Recognition of a Dabb family protein by a nanobody

A glutamate stood out from a helix of the target, a Dabb family protein from Eubacteriales, and met the CDR2 loop of a designed nanobody. Beside it lay a hydrophobic stretch of helix and, farther along, a β-strand. All structures and binding effects described here came from computer modelling of the interface, and none was measured.

Target sequence: MMITHVVFFKMKSEALGKTGNENAQELAEKFQKISEKIPGVISTETGHNYNREERFYDMCLNQKFESKEALEKYLVHPLHLKVREFVFQVIDHRIVVDYEFH

Starting nanobody: QVQLVESGGGLVQAGDSLTLSCAASGRIKEFEVAGWFRQHPGKEREFVASISRGLHVTYYADSVKGRFTISRDDVKNMVYLQMNSLKPEDTAVYYCAALSAGPDDDDGGFYDYWGQGTQVTVSS

Computed backbone of the complex, before any changes:
């Protein structure tokens, strides 16, 4: 059973001397880059919400993994942990949905 | 609130073994990743080992592979680092981390928790 890992991010309006939009773009690039280096990641899609009212989340990360084990290998990987350090500095909130598919 | 307390550090000789323990109060099962990091004098904190909640998948820094083993006991809320064949370059302050992926209450955020650190000194 393959896994879809979906994360929605609400960005801080400003962090690290950059706007929320600039940080969202950088975060998307970081996820794409580590996905190329970590085995078991089938795909990584990022999307920026075109609805910009405060009640909406700002970006979506949609990743597919070969298995639950592949997802857990990704989560413990130091490249991913480094991206998480950046996430902590630039987001207000996130929510996560993980589900199986074939 | 999660609190992490490391123990088991100390002064040992090269070649010795040492077990570090990390006692967590609260919801360590809610954290997707538990880990150990270390900080050498004058350097940034570096990754040592990590372990997942579900399948207990592990990852190790190259410098410790084959010598160190991370484990977790989610019933006792403990994280362990077994350190074998210690070398002088393993001398550092070791930090336990619980890296959360879930929301806490209704704020939609997530939290990482760090211990205070325990000193490991390996003499030649």
């Amino acid at each position: 059973m393959m896994i879809t890992h979906v994360v929605f991010f609400k960005m801080k309006s400003e962090a690290l001397g950059k706007t929320g939009n600039e940080n969202a773009q950088e975060l998307a690039e970081k996820f794409q880059k580590i996905s190329e280096k970590i085995p078991g990641v089938i795909s990584t899609e990022t999307g920026h919400n075109y609805n910009r009212e405060e009640r909406f989340y700002d970006m979506c990360l949609n990743q597919k993994f070969e298995s639950k084990e592949a997802l857990e290998k990704y989560l413990v990987h130091p490249l991913h942990l480094k991206v998480r350090e950046f996430v902590f500095q630039v987001i207000d909130h996130r929510i996560v949905v993980d589900y199986e598919f074939h | 609130q999660v609190q992490l307390v490391e123990s088991g550090g100390g002064l040992v000789q090269a070649g010795d073994s040492l077990t570090l323990s990390c006692a967590a109060s609260g919801r360590i099962k809610e954290f997707e990743v538990a880990g150990w990091f270390r900080q050498h004098p004058g350097k940034e904190r570096e990754f040592v080992a990590s372990i997942s909640r579900g399948l207990h998948v592990t990852y190790y820094a190259d410098s410790v592979k084959g010598r160190f083993t991370i484990s977790r006991d989610d019933v006792k809320n403990m994280v362990y680092l077994q350190m074998n064949s210690l070398k002088p370059e393993d001398t550092a302050v070791y930090y336990c981390a619980a890296l959360s992926a879930g929301p806490d209450d209704d704020d939609g955020g997530f939290y990482d928790y760090w211990g205070q650190g325990t000193q490991v000194t390996v003499s030649s």

Numbering ran sequentially along each chain, without an antibody scheme, making that glutamate target Glu72. Every replacement was made in the nanobody. Each candidate was built from and compared with the running best, initially the starting design.

The first candidate changed tyrosine 59 to phenylalanine in CDR2, and leucine 99 to serine, alanine 101 to valine and glycine 109 to tyrosine in CDR3. Tyr59 had rested on target Val76, His77 and Pro78, Leu99 on target Arg84, and the Ala101 backbone had bonded to target Arg94. The candidate ranked lower. Tyr109 made new contacts with target His93 and Ile95, but the pose shifted and the hold on Arg84 loosened, which may have outweighed them.

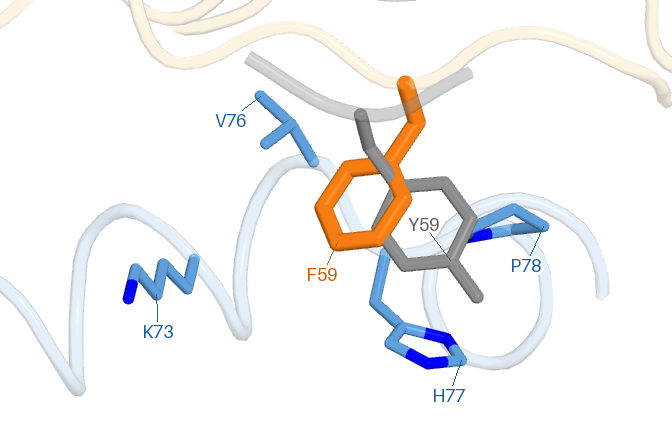
Tyrosine 59 to phenylalanine, with the old side chain gray, the new one orange, and target Lys73, Val76, His77 and Pro78 blue. The close-ups each come from a single predicted structure, whose polar contacts are dashed; the discussion ignores those that don't recur across predictions.

The next replacement was phenylalanine 110 to methionine, where the CDR3 ring had lain against target Phe88, Ile91 and Arg94. It was predicted to be neutral and was not kept. Methionine reached the same residues, suggesting that a flexible hydrophobic chain could stand in for the ring.

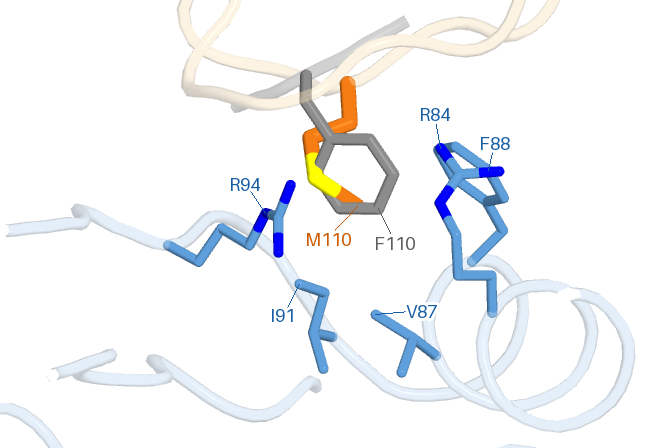
Phenylalanine 110 to methionine, beside target Phe88, Ile91 and Arg94.

Alanine 34 to leucine, glycine 54 to leucine, leucine 55 to tyrosine and aspartate 112 to phenylalanine came together. Ala34 in CDR1 had no lasting contact, Gly54 grazed target Glu72, Leu55 lay across target Lys68, Glu69 and Glu72, and Asp112 formed a salt bridge with target Arg84. A predicted gain made this the running best. Leu54 now rested on Glu72 and bonded to it through the backbone, while Tyr55 covered Lys68 and Glu72. Leu34 stayed out of contact, Phe112 met target Glu85, and binder Glu32 took over the salt bridge. Closer enclosure of Glu72 may have helped, although no replacement was isolated here.

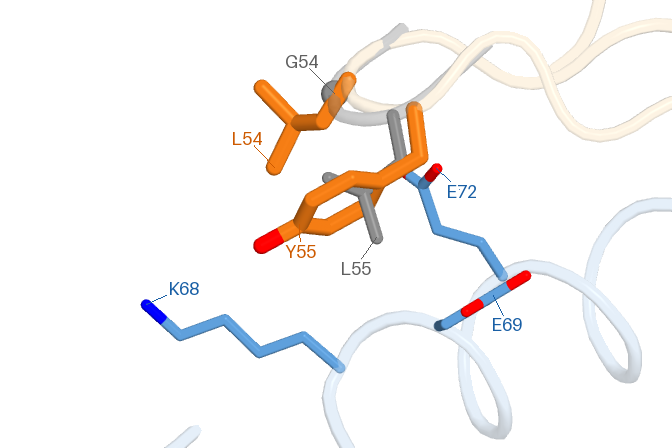
Leucine 55 to tyrosine and glycine 54 to leucine, with target Lys68, Glu69 and Glu72.

On that background came serine 52 to tyrosine, leucine 54 to lysine, leucine 99 to tryptophan and proline 103 to valine. Ser52 and Leu54 had bonded to target Glu72, Leu99 touched target Arg84, and Pro103 skimmed the target strand. The predicted loss was large, and the nanobody could not be placed reliably. Crowding by the new rings was a possible cause.

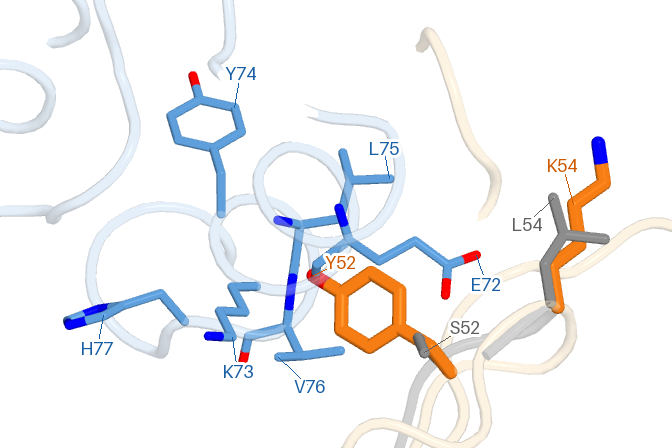
Serine 52 to tyrosine and leucine 54 to lysine, laid onto the earlier pose beside target Glu72 through His77.

Another candidate combined valine 33 to leucine, serine 50 to lysine, tyrosine 55 to glycine and leucine 99 to isoleucine. Val33 in CDR1 had sat on target Leu75, Val76 and Leu81, and Ser50 had bonded to the Val76 backbone. Tyr55 and Leu99 had covered target Glu72 and Arg84, respectively. This ranked far lower, with no dependable pose. A long, charged lysine may have fitted poorly where a small hydroxyl had approached the helix.

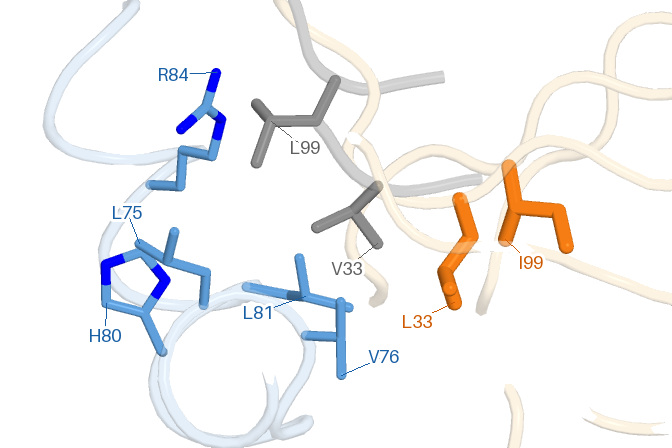
Valine 33 to leucine and leucine 99 to isoleucine, with target Leu75, Val76, Leu81 and Arg84.

Valine 57 to alanine was tried alone, at a CDR2 position that leaned on target Lys73. It was predicted to be strongly deleterious. Alanine still touched Lys73 and also reached target Glu72, so the contacts did not explain the loss.

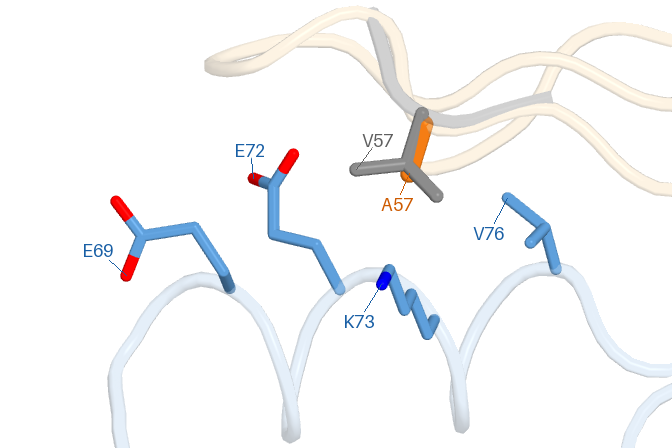
Valine 57 to alanine, near target Glu72 and Lys73.

Phenylalanine 110 to methionine was then repeated, the ring now contacting target Phe88, Ile91, Asp92 and Arg94. The ranking hardly moved, and phenylalanine stayed. Methionine retained Phe88 and Arg94, perhaps the more important part of that surface.

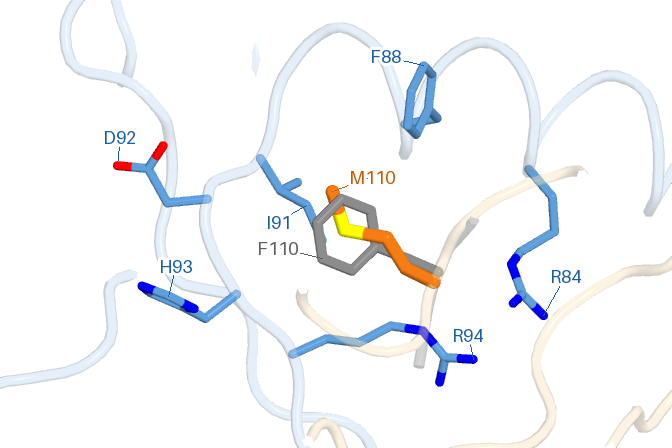
Phenylalanine 110 to methionine, with target Phe88, Ile91, Asp92 and Arg94.

Serine 50 to glycine, valine 57 to tryptophan, aspartate 106 to serine and phenylalanine 110 to isoleucine followed. Ser50 had engaged target Val76, Val57 target Lys73, and Phe110 the patch around target Phe88, while Asp106 had no regular partner. The result was a large predicted loss. Trp57 and Ile110 still reached their patches, but Gly50 lacked the bond to Val76, and binder Tyr59 lost one to target His77. Those missing bonds offered a plausible explanation.

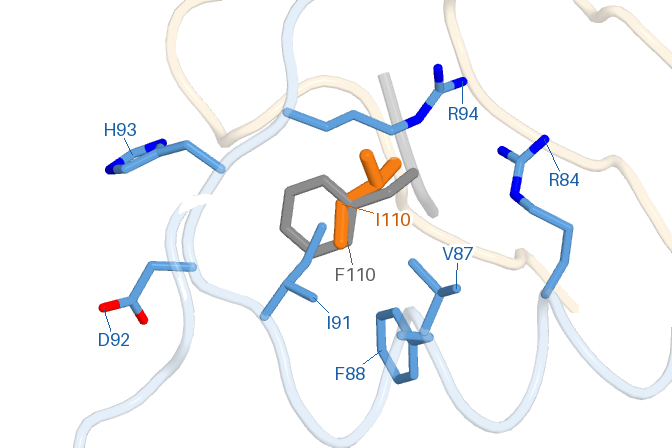
Phenylalanine 110 to isoleucine, beside target Phe88, Ile91 and Arg94.

Proline 103 to serine altered a CDR3 residue that had only brushed target Arg94, Ile95 and Val96. The candidate ranked higher and became the running best. Serine formed a hydrogen bond with the Val96 backbone. An exposed strand offers polar groups that a proline ring cannot satisfy, so this bond was the likely benefit, perhaps aided by a freer loop.

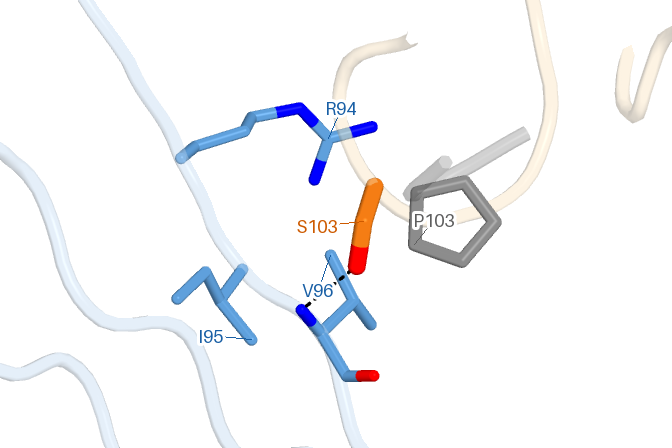
Proline 103 to serine, alongside target Arg94, Ile95 and Val96.

The next candidate carried serine 50 to valine, serine 52 to lysine, arginine 53 to serine and tyrosine 111 to aspartate. The serines had bonded to target Val76 and Glu72, Arg53 had grazed Glu72, and Tyr111 had covered target Phe88 and Ile91. It ranked far lower, and its placement was uncertain. Trading both serine hydroxyls for bulkier groups may have kept CDR2 off the helix.

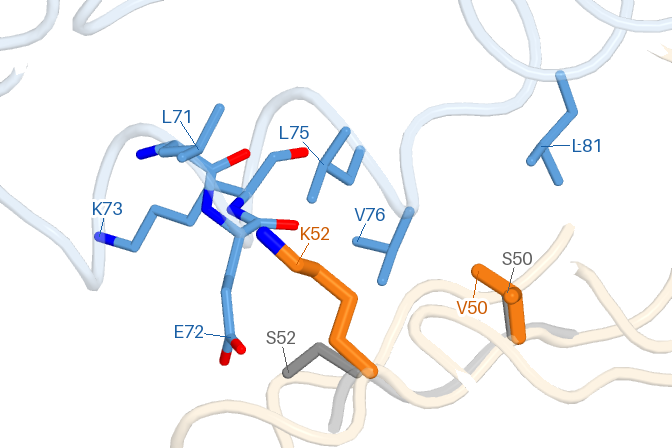
Serine 52 to lysine and serine 50 to valine, superimposed on the earlier pose near target Glu72, Leu75 and Val76.

Within CDR3, leucine 99 to serine accompanied glycine 102 to valine, glycine 109 to arginine and phenylalanine 110 to tyrosine. Leu99 had touched target Arg84, the Gly102 backbone target Arg94, and Phe110 target Phe88; Gly109 had been free. The set was predicted to be strongly deleterious. Ser99 bonded to Arg84, but Arg109 scarcely reached target His93, and Val102 and Tyr110 had no stable contact. The loop possibly needed its glycines to lie along the target.

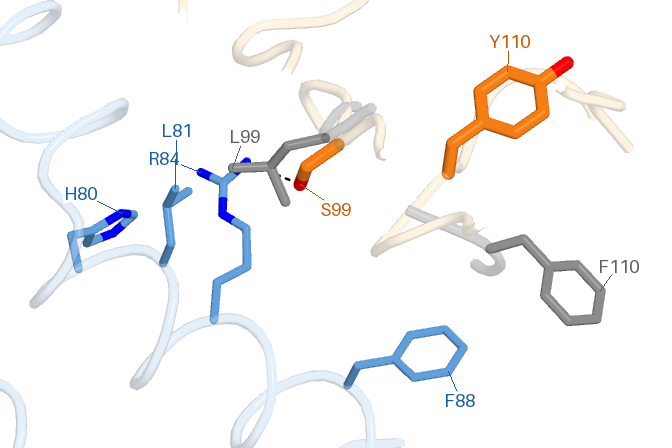
Phenylalanine 110 to tyrosine and leucine 99 to serine, with target Arg84 and Phe88.

Serine 52 to glycine, valine 57 to alanine, tyrosine 111 to glycine and phenylalanine 112 to serine all reduced side-chain size. In that order, the old residues had contacted target Glu72, Lys73, Phe88 with Ile91, and Glu85. The combination was predicted to be beneficial and was carried forward. The binder backbone from Arg53 through Ala57 now bonded to Glu72. Gly111 and Ser112 bonded to target Arg84, which lost its salt bridge to binder Glu32, and Ala101 regained target Arg94. The smaller residues apparently let backbone amides gather around the glutamate's carboxylate. Since Ala57 alone had ranked far lower, its effect presumably depended on its companions or was outweighed by them.

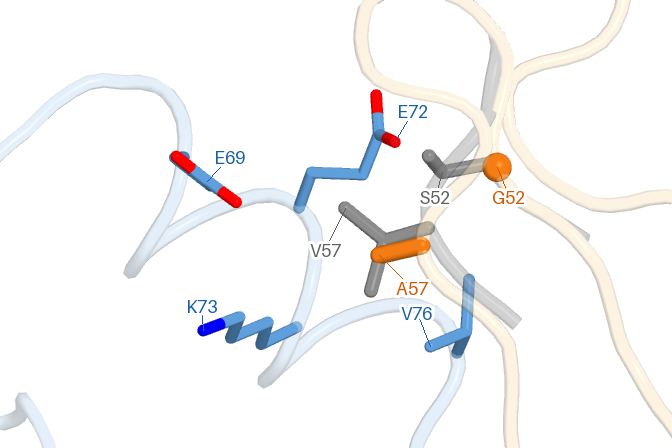
Valine 57 to alanine and serine 52 to glycine, around target Glu72, Lys73 and Val76.

From this running best came alanine 57 to threonine, alanine 101 to arginine, serine 103 to glycine and glycine 111 to asparagine. The old residues had bonded to target Glu72, Arg94, Val96 and Arg84, respectively. A predicted loss followed. Thr57 added a bond to Glu72 and Arg101 a salt bridge to target Asp98, but Gly103 left the strand and binder Gly102 lost its bond to Arg94. Contact with the strand may have mattered more than the additions.

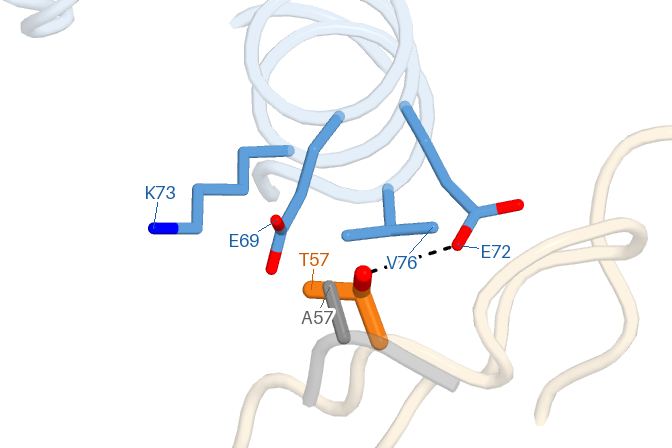
Alanine 57 to threonine, near target Glu72 and Lys73.

Arginine 53 to asparagine, tyrosine 55 to asparagine, serine 103 to isoleucine and phenylalanine 110 to tryptophan involved both ends of the interface. Arg53 and Tyr55 had held target Glu72, Ser103 the strand, and Phe110 the patch around target Phe88. The candidate ranked far lower and gave no trustworthy pose. A missing hydroxyl at 103 or an oversized ring at 110 could have contributed.

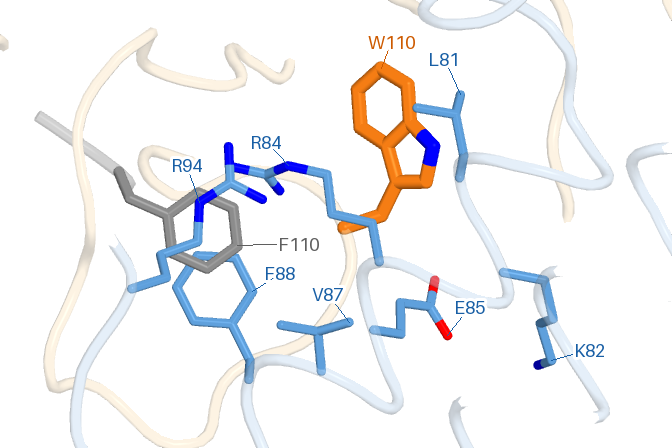
Phenylalanine 110 to tryptophan, overlaid on the earlier pose among target Arg84, Val87, Phe88 and Arg94.

Tyrosine 55 to leucine restored the starting residue where the ring had spanned target Lys68, Glu69 and Glu72. This was predicted to be deleterious. Leucine kept those partners and some contacts appeared elsewhere, but binder Arg53 lost its bond to Glu72, and Gly102 and Ser103 lost theirs to the strand. The broad ring, suited to lying on the carbon stems of charged side chains, may have steadied the whole pose.

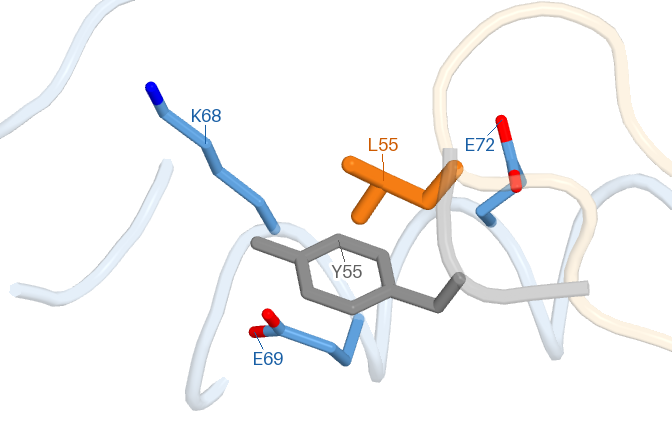
Tyrosine 55 to leucine, against target Lys68, Glu69 and Glu72.

Serine 50 to isoleucine was combined with tyrosine 55 to phenylalanine, serine 103 to asparagine and glycine 111 to histidine. These positions had bonded to target Val76, Glu72, Val96 and Arg84, respectively. The predicted loss was large. Phe55, Asn103 and His111 preserved their predecessors' contacts, whereas Ile50 lost the hydrogen bond, and CDR1 slipped off target Leu75. Bulk at position 50 was therefore the likeliest cause.

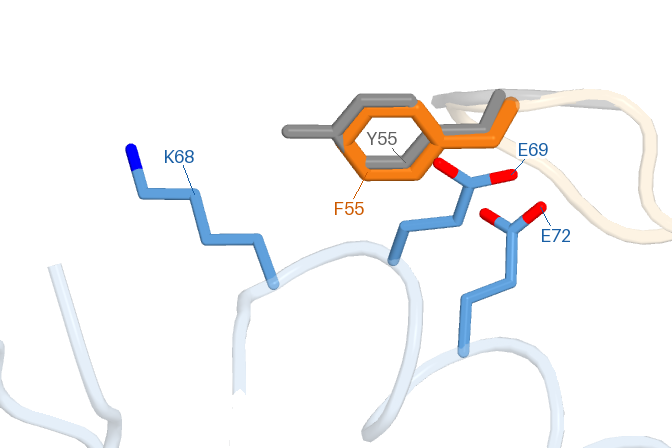
Tyrosine 55 to phenylalanine, against target Lys68, Glu69 and Glu72.

Another candidate joined serine 50 to asparagine, leucine 54 to phenylalanine, tyrosine 59 to histidine and phenylalanine 110 to proline. Ser50 and Leu54 had bonded to target Val76 and Glu72, Tyr59 had rested on target His77 and Pro78, and Phe110 on the Phe88 patch. It ranked far lower. The CDR2 replacements kept their contacts, but Pro110 hardly reached the target, and binder Gly102 and Asp104 each lost a bond to the strand. Proline probably left the patch uncovered and distorted the loop.

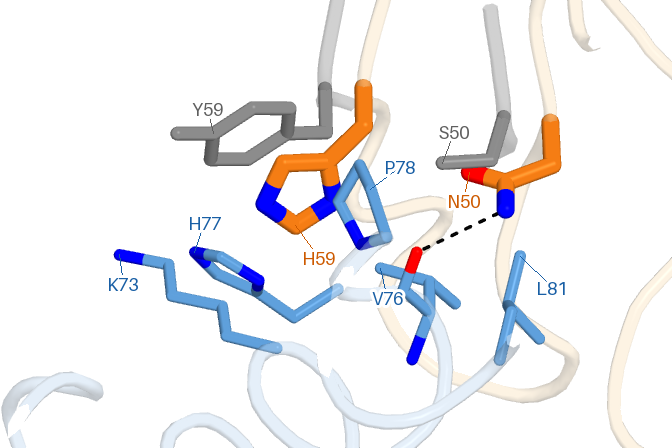
Tyrosine 59 to histidine and serine 50 to asparagine, with target Val76, His77 and Pro78.

The overall best was the candidate that introduced Gly52, Ala57, Gly111 and Ser112 while inheriting Leu34, Leu54, Tyr55 and Ser103. It ranked far higher than the start, and its interface was predicted with confidence.

Final nanobody: QVQLVESGGGLVQAGDSLTLSCAASGRIKEFEVLGWFRQHPGKEREFVASIGRLYHATYYADSVKGRFTISRDDVKNMVYLQMNSLKPEDTAVYYCAALSAGSDDDDGGFGSYWGQGTQVTVSS

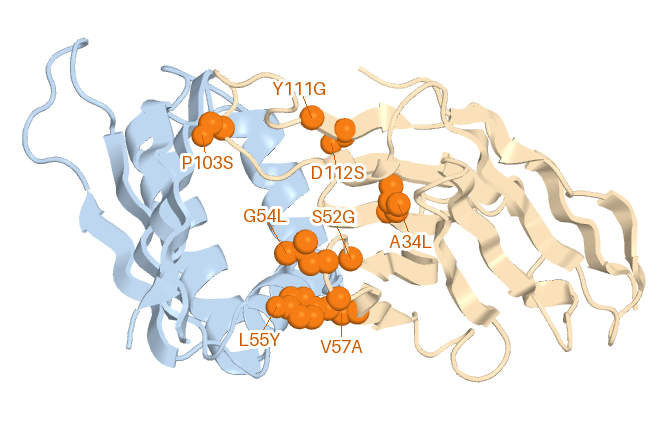
The final complex, with the target pale blue, the nanobody pale orange and side chains differing from the start as orange spheres.

The predictions favored a CDR2 that surrounded target Glu72 with backbone hydrogen bonds from positions 53 to 57. Tyrosine was preferred to leucine at 55, and alanine at 57 was favored only within a set that included glycine at 52. Binder Val33, Phe47 and Tyr59 supplied nonpolar surface for target Leu75, Val76, Pro78 and Leu81, while Ser50 bonded to the Val76 backbone. Every candidate that replaced Ser50 or enlarged position 52 ranked far lower, although each carried other replacements too.

In CDR3, the predictions favored leucine at 99 and small hydrogen-bonding residues at 111 and 112 around target Arg84, with Gly102, Ser103 and Asp104 bonding along the target strand. Position 110 called for a sizeable hydrophobic side chain against target Phe88, either phenylalanine or, in the earlier backgrounds, methionine. The predictions argued against crowding the helix, putting proline at 110, or giving up bonds to the target backbone in exchange for new side-chain contacts.